Our target is the co-chaperonin GroES from Fusobacterium.

Target sequence: MSIRPIGNRVLIKTPKAEEKTAGGIILTPSSLKSNPNIGEVIAVGNGEDVKILKTGDRIIHSEYAGTKVKDGNEEYTIIDFDSVLGIVE

Starting nanobody, numbered sequentially along the chain: QLQLVESGGGLVQAGGSMRLSCAASGTVVLHTSGWHRQAPGKQRELVAKITDEFTLYDDSVKGRFTISRDNTKNTVYLQMNSLKVEDTAVYYCAAKLKSDPSYRYWGQGTQVTVSS

Modelled complex:
């Protein structure tokens, strides 16, 4: 399923703080904790402002931003561009 | 109501520099500010955005353009260096107030023409 945001909205996915070993055991070292305010851009809307972002960009966003959308086992968030604080690297 | 007045545009040779200014009228507190541009035949696009904490730039201007803001003068600047012909556009200042973040104010625009 694909989700396309409308207007100046951005669809992101927050990376999970998971690290798998060869045996399938998940290790989450404290130094590798996911940052809940960092997301990967999955799709951008058709608004003027969001064209500055591209699929695959990693962004920093405001705390409590957006609306969560569940699609099967995946969880996404739709945020307004005003909640985008920065682009990582 | 907020008025935004751009200044500083004009004709410049490729490789040159130009600084745009955008003065906001009244005693207001700006939340977000930005510069947008519209080249002939294209849709308007965001060039740079600034808040109290950070800046964002379109990839096409990174390293060449710098947005800044002087909150004591309610003025937003765009320093444009290493200008290219493709930077030719009408540049618009935009801002939102902290009191109403759902509404964006626009200036009238200033023409920037980069000749080769």
């Amino acid at each position: 399923m694909s989700i396309r945001p409308i207007g100046n909205r951005v669809l992101i996915k927050t990376p999970k703080a998971e690290e798998k070993t060869a045996g399938g055991i998940i290790l989450t070292p404290s130094s590798l904790k996911s940052n809940p305010n960092i997301g990967e851009v999955i799709a951008v809307g058709n608004g003027e402002d969001v064209k500055i972002l591209k699929t695959g960009d990693r962004i920093i966003h405001s705390e409590y931003a957006g609306t969560k959308v569940k699609d099967g086992n995946e969880e996404y968030t739709i945020i307004d561009f005003d909640s985008v604080l920065g682009i990582v690297e | 109501q907020l008025q935004l007045v751009e200044s500083g545009g004009g004709l410049v040779q490729a490789g040159g520099s130009m600084r745009l200014s955008c003065a906001a009228s009244g005693t207001v507190v700006l939340h977000t500010s930005g510069w947008h541009r519209q080249a002939p035949g294209k849709q308007r696009e965001l060039v740079a955005k600034i808040t109290d904490e950070f800046t964002l730039y379109d990839d096409s201007v990174k390293g060449r353009f710098t947005i800044s803001r002087d909150n004591t003068k309610n003025t937003v600047y765009l320093q444009m260096n290493s200008l290219k012909v493709e930077d030719t556009a009408v540049y618009y200042c935009a801002a939102k107030l902290k009191s109403d973040p759902s509404y964006r104010y626009w200036g009238q625009g200033t023409q920037v023409t980069v000749s080769s």

Every structure and outcome here is a computed prediction, not a laboratory measurement.

## Variant 1

We begin with K49E, D58P and R104W in the binder, and predicted binding is sharply reduced. Originally, Lys49 in CDR2 and Arg104 in CDR3 form salt bridges with the target's Asp82 and Asp49, respectively, while binder Asp58 rests against target Ile52. The variant cannot be placed reliably, plausibly because it gives up positive charges facing an acidic surface.

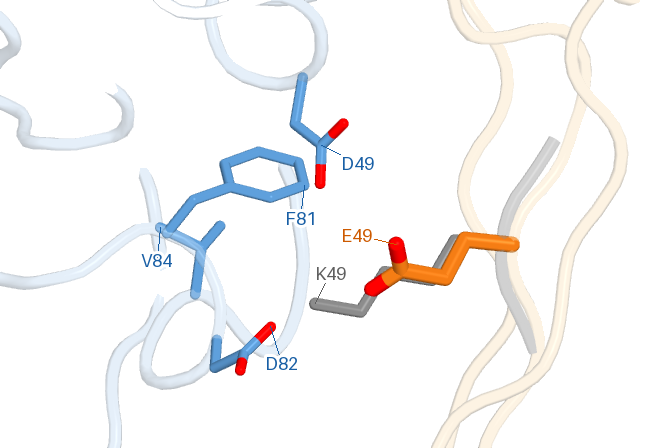
K49E is overlaid on the earlier pose, with the old side chain gray, the new one orange, and target Asp49, Phe81, Asp82 and Val84 blue. The close-ups each come from a single predicted structure, whose polar contacts are dashed; the text goes by what most predictions agree on, which may be fewer bonds.

## Variant 2

Back on the starting design, K49I, F54W and L56I give a far poorer predicted binder. In CDR2, Phe54 normally meets target Leu85, and Leu56 lies against target Phe81, Gly86 and Ile87. Both positions stay hydrophobic, yet no dependable binding mode emerges. Their altered shapes could be responsible, as could losing Lys49's charge and its hydrogen bond to the target backbone.

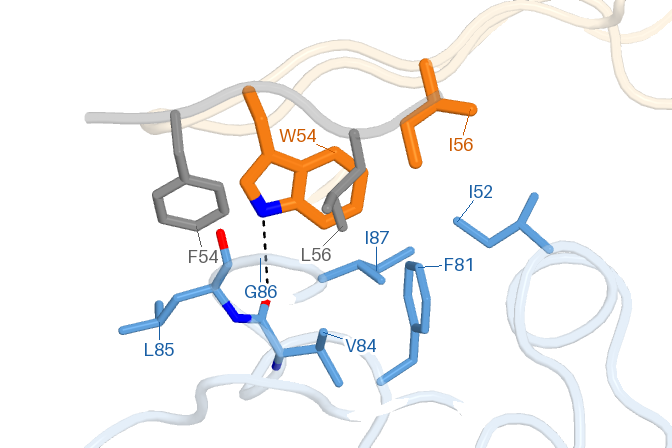
F54W and L56I appear with target Ile52, Phe81 and Val84 through Ile87.

## Variant 3

Next come L56K and P101Y, which are expected to hurt badly. Pro101 in CDR3 only grazes target Asp82, so suspicion falls on position 56, where a charge would enter a hydrophobic patch. With the variant's placement uncertain, that remains an inference.

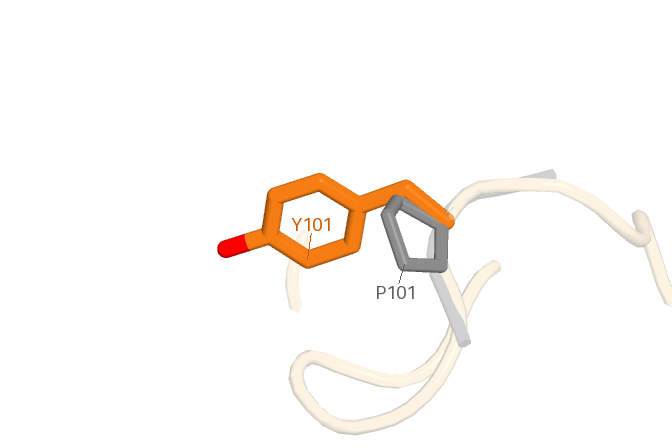
P101Y is overlaid on the earlier pose, with no target residue close enough to draw.

## Variant 4

Now take L56S alone: the predicted effect is strongly negative. Serine is small and polar, and no convincing complex forms in the model. Leucine's nonpolar bulk against target Phe81, Gly86 and Ile87 appears to anchor the binder.

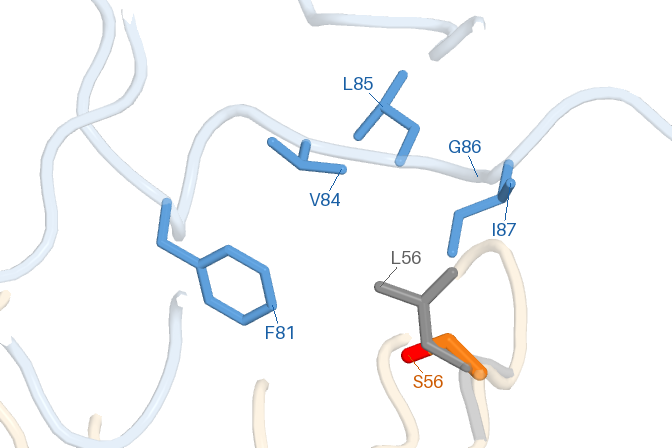
L56S is set on the earlier pose beside target Phe81 and Val84 through Ile87.

## Variant 5

E53G, in CDR2, is expected to enhance affinity. Neither glutamate nor glycine keeps a consistent hold on the target here, but nearby binder Thr51 gains a contact with target Leu85. Perhaps glycine's flexibility lets the loop settle differently. We carry E53G forward in the best design so far.

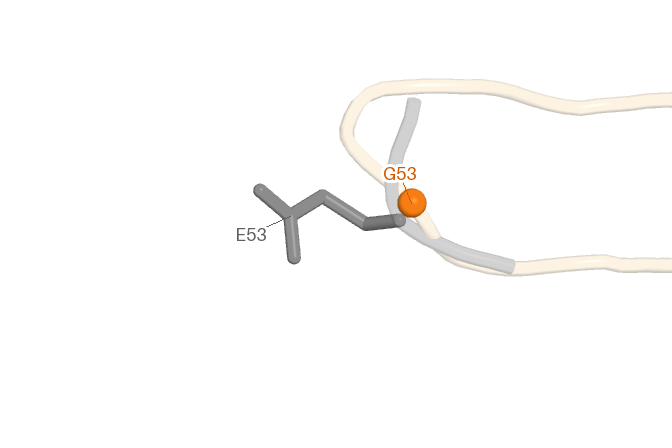
E53G is shown with no target residue near enough to include.

## Variant 6

Adding T51F, Y57V and K96W greatly reduces predicted binding. Before these mutations, Thr51 touches target Leu85, Tyr57 brushes target Ile52, and Lys96 in CDR3 forms a salt bridge with target Asp82. Afterward, the binder has no clear placement. Tryptophan cannot replace that bridge, and phenylalanine may crowd position 51.

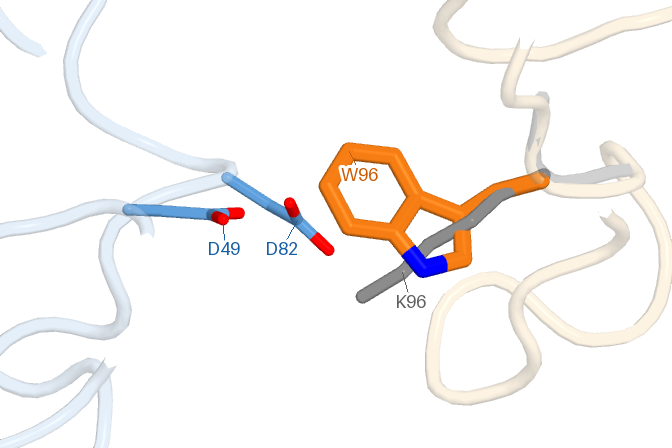
K96W is overlaid on the earlier pose with target Asp49 and Asp82.

## Variant 7

K49N, F54M and K96Y together make a much poorer predicted binder. In the best design so far, Lys49 hydrogen-bonds to the backbone of target Phe81, Asp82 and Val84, a reach that asparagine may lack. The aromatic ring beside target Leu85 and the salt bridge to Asp82 also go. Without a trustworthy complex, we cannot say which loss matters most.

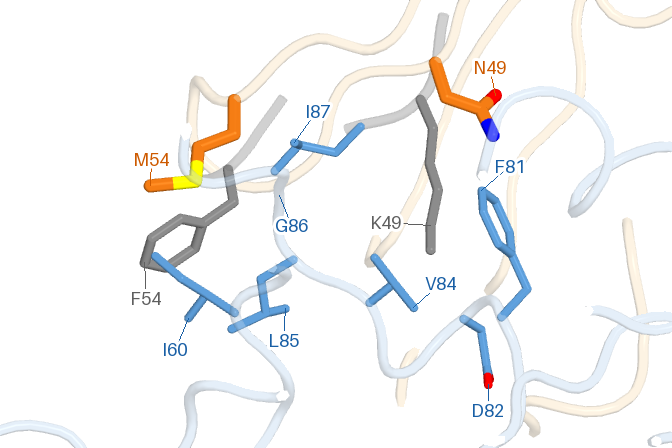
K49N and F54M appear with target residues including Phe81, Asp82, Val84 and Leu85.

## Variant 8

L56Y on its own is expected to reduce affinity severely. Leucine nestles among target Ile52, Phe81, Gly86 and Ile87, whereas the tyrosine variant finds no reliable fit. Since both small serine and large tyrosine fare badly, this site probably favors a nonpolar side chain of about leucine's size.

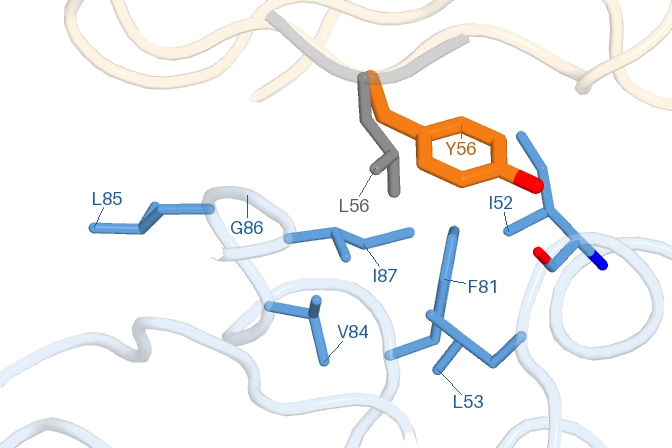
L56Y is placed on the earlier pose among target residues including Ile52, Phe81 and Ile87.

## Variant 9

With K49M and Y57L, predicted binding falls steeply. Methionine resembles lysine in length but lacks the charged amino group that bonds to the target backbone. That seems a likelier cause than disturbing Tyr57's faint contact with target Ile52, although the mutations are not separated and the new arrangement is unresolved.

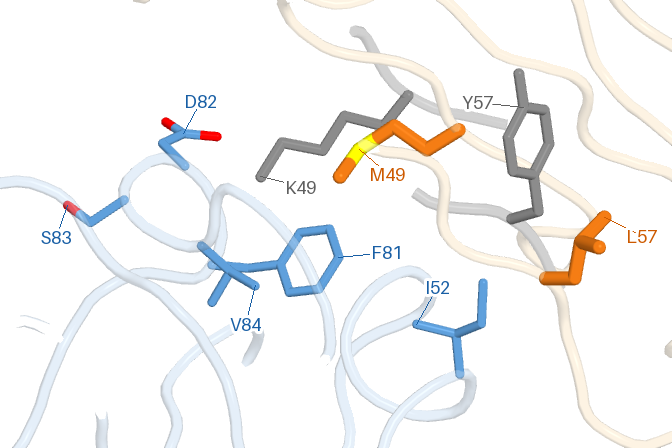
K49M and Y57L are drawn with target Ile52 and Phe81 through Val84.

## Variant 10

Here L56Y is paired with K96Y, and the predicted effect is heavily negative. The pair replaces the leucine beside target Phe81 and removes the salt bridge to target Asp82, leaving no credible docking. L56Y is already damaging alone, so we learn little about position 96.

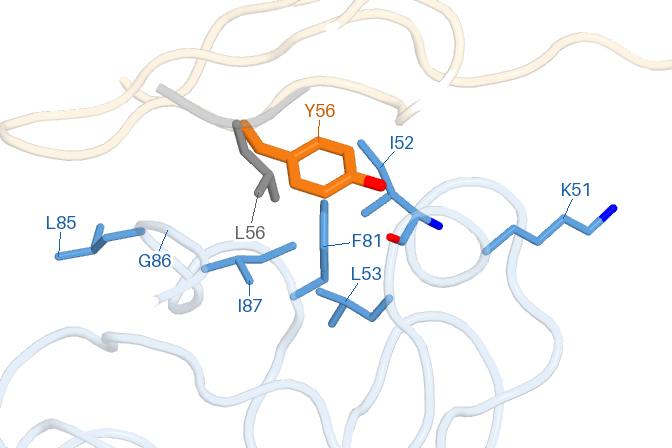
L56Y is overlaid on the earlier pose near target residues including Lys51, Ile52, Phe81 and Ile87.

## Variant 11

In CDR1, V29T and T32V improve predicted binding. Position 29 makes no lasting target contact before or after. At position 32, threonine only skims target Asp82, while valine, with a methyl in place of the hydroxyl, sits against it. That closer fit may explain the gain, though either mutation could contribute. Both join E53G in the best design so far.

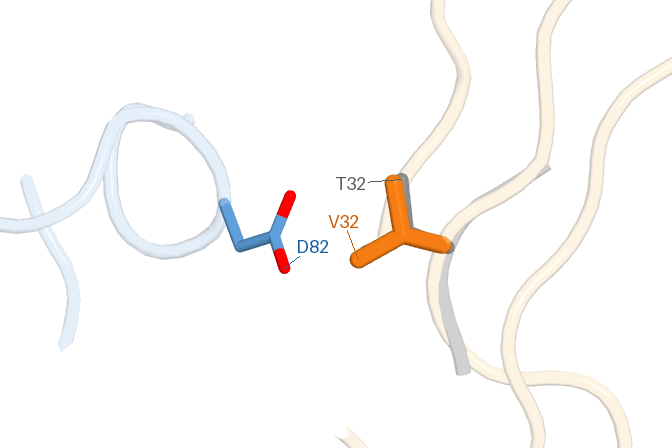
T32V is shown beside target Asp82.

## Variant 12

F54Y, L56Y and Y57K are expected to weaken binding greatly. The original CDR2 residues meet a hydrophobic surface that includes target Leu85, Phe81 and, marginally, Ile52. All the replacements are more polar, and the binder's position becomes uncertain, but L56Y alone could account for the result.

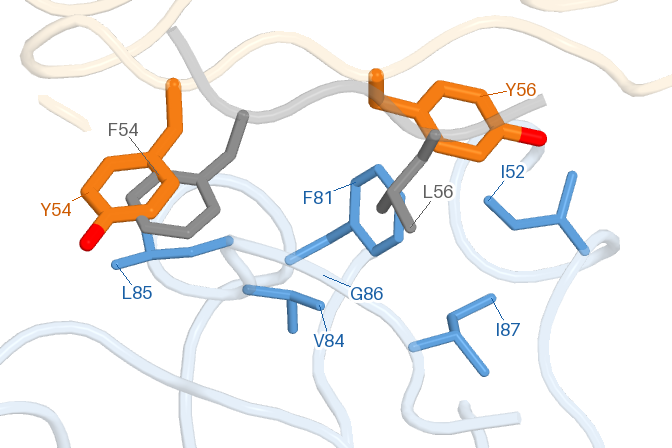
L56Y and F54Y appear with target Ile52, Phe81 and Val84 through Ile87.

## Variant 13

H31Y, T51V and Y103R yield a better predicted binder. In CDR1, Tyr31 now leans against target Asp82, where histidine had no stable contact. Val51 keeps the contact with target Leu85 and may suit that nonpolar neighbor better than threonine. Position 103 in CDR3 has no regular partner on the target either way. We cannot divide the credit, and all three mutations go forward.

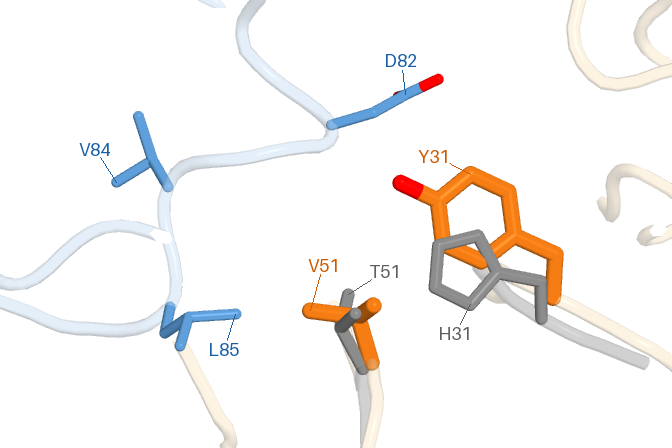
T51V and H31Y are drawn with target Asp82, Val84 and Leu85.

## Variant 14

For V32Y, L56F and R104W, the predicted effect is large and negative. Val32, by now only lightly touching target Asp82, gains bulk, and Arg104 loses its salt bridge to target Asp49. Phenylalanine keeps position 56 nonpolar but may be too big beside target Ile52 and Phe81. The modelled complex is too uncertain to distinguish these explanations.

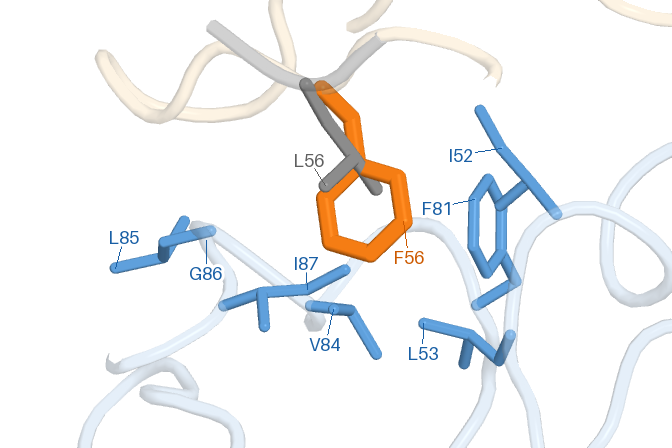
L56F is set on the earlier pose with target residues including Ile52, Phe81 and Ile87.

## Variant 15

K49R with L56K is expected to hurt substantially. Arginine preserves the charge at position 49, though perhaps not lysine's hydrogen bonds to the backbone of target Phe81 and Val84. Lysine at 56 again brings a charge to the hydrophobic patch, and no well-defined complex results.

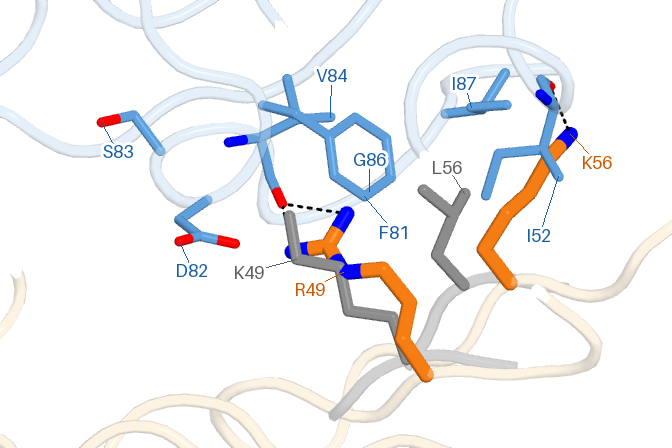
K49R and L56K appear with target residues including Ile52, Phe81, Asp82 and Val84.

## Variant 16

Y31D and L56D leave predicted binding much reduced. Aspartate at 31 may repel target Asp82, which tyrosine had contacted, while aspartate at 56 would be costly to bury against target Ile52, Phe81 and Ile87. The binder has no settled orientation, so the best design so far stands.

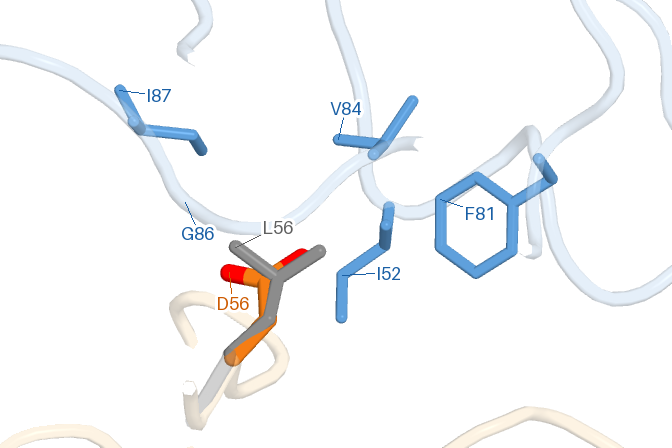
L56D is overlaid on the earlier pose with target Ile52, Phe81, Val84, Gly86 and Ile87.

## What this target wants

The overall best is variant 13, carrying V29T, H31Y, T32V, T51V, E53G and Y103R. It is a far better predicted binder than the start, with moderate confidence in its modelled interface.

Final sequence: QLQLVESGGGLVQAGGSMRLSCAASGTVTLYVSGWHRQAPGKQRELVAKIVDGFTLYDDSVKGRFTISRDNTKNTVYLQMNSLKVEDTAVYYCAAKLKSDPSRRYWGQGTQVTVSS

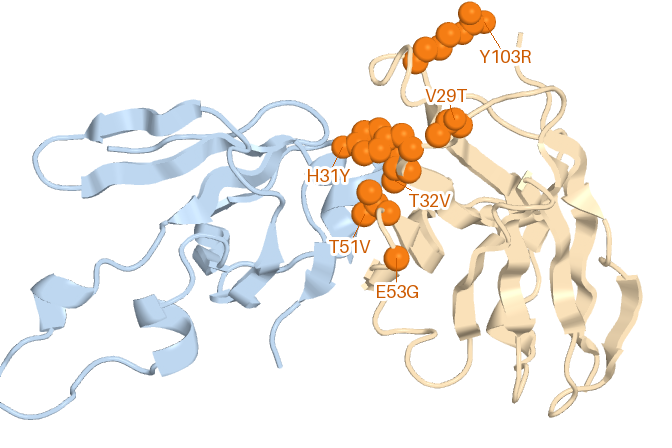
The final complex shows the target in pale blue, the binder in pale orange, and side chains that differ from the start as orange spheres.

The predictions favor a closely fitted hydrophobic center. Binder Leu56 lies against target Ile52, Phe81, Gly86 and Ile87, with framework Leu46 also meeting Ile52 and Phe81. Binder Val51 and Phe54 cover target Leu85.

Around that center, they favor complementary charges and hydrogen bonds. Binder Lys49 bonds to the target backbone, while Arg44, Lys96 and Arg104 pair with target Glu48, Asp82 and Asp49, respectively. Binder Asp59 and Lys62 pair with target Lys54 and Glu89, and binder His36 and Gln43 hydrogen-bond to target Glu48 and Lys51. None of these positions is tested alone.

The predicted gains come beside the existing contacts: glycine at binder position 53 and, within groups of mutations, tyrosine at 31 and valine at 32 and 51. The clearest thing to avoid is replacing Leu56. Every variant that changes Lys49, Phe54, Tyr57, Lys96 or Arg104 also fares badly, though always alongside other mutations. So the predictions favor keeping the hydrophobic center and its surrounding charges, and refining the loop positions next to them.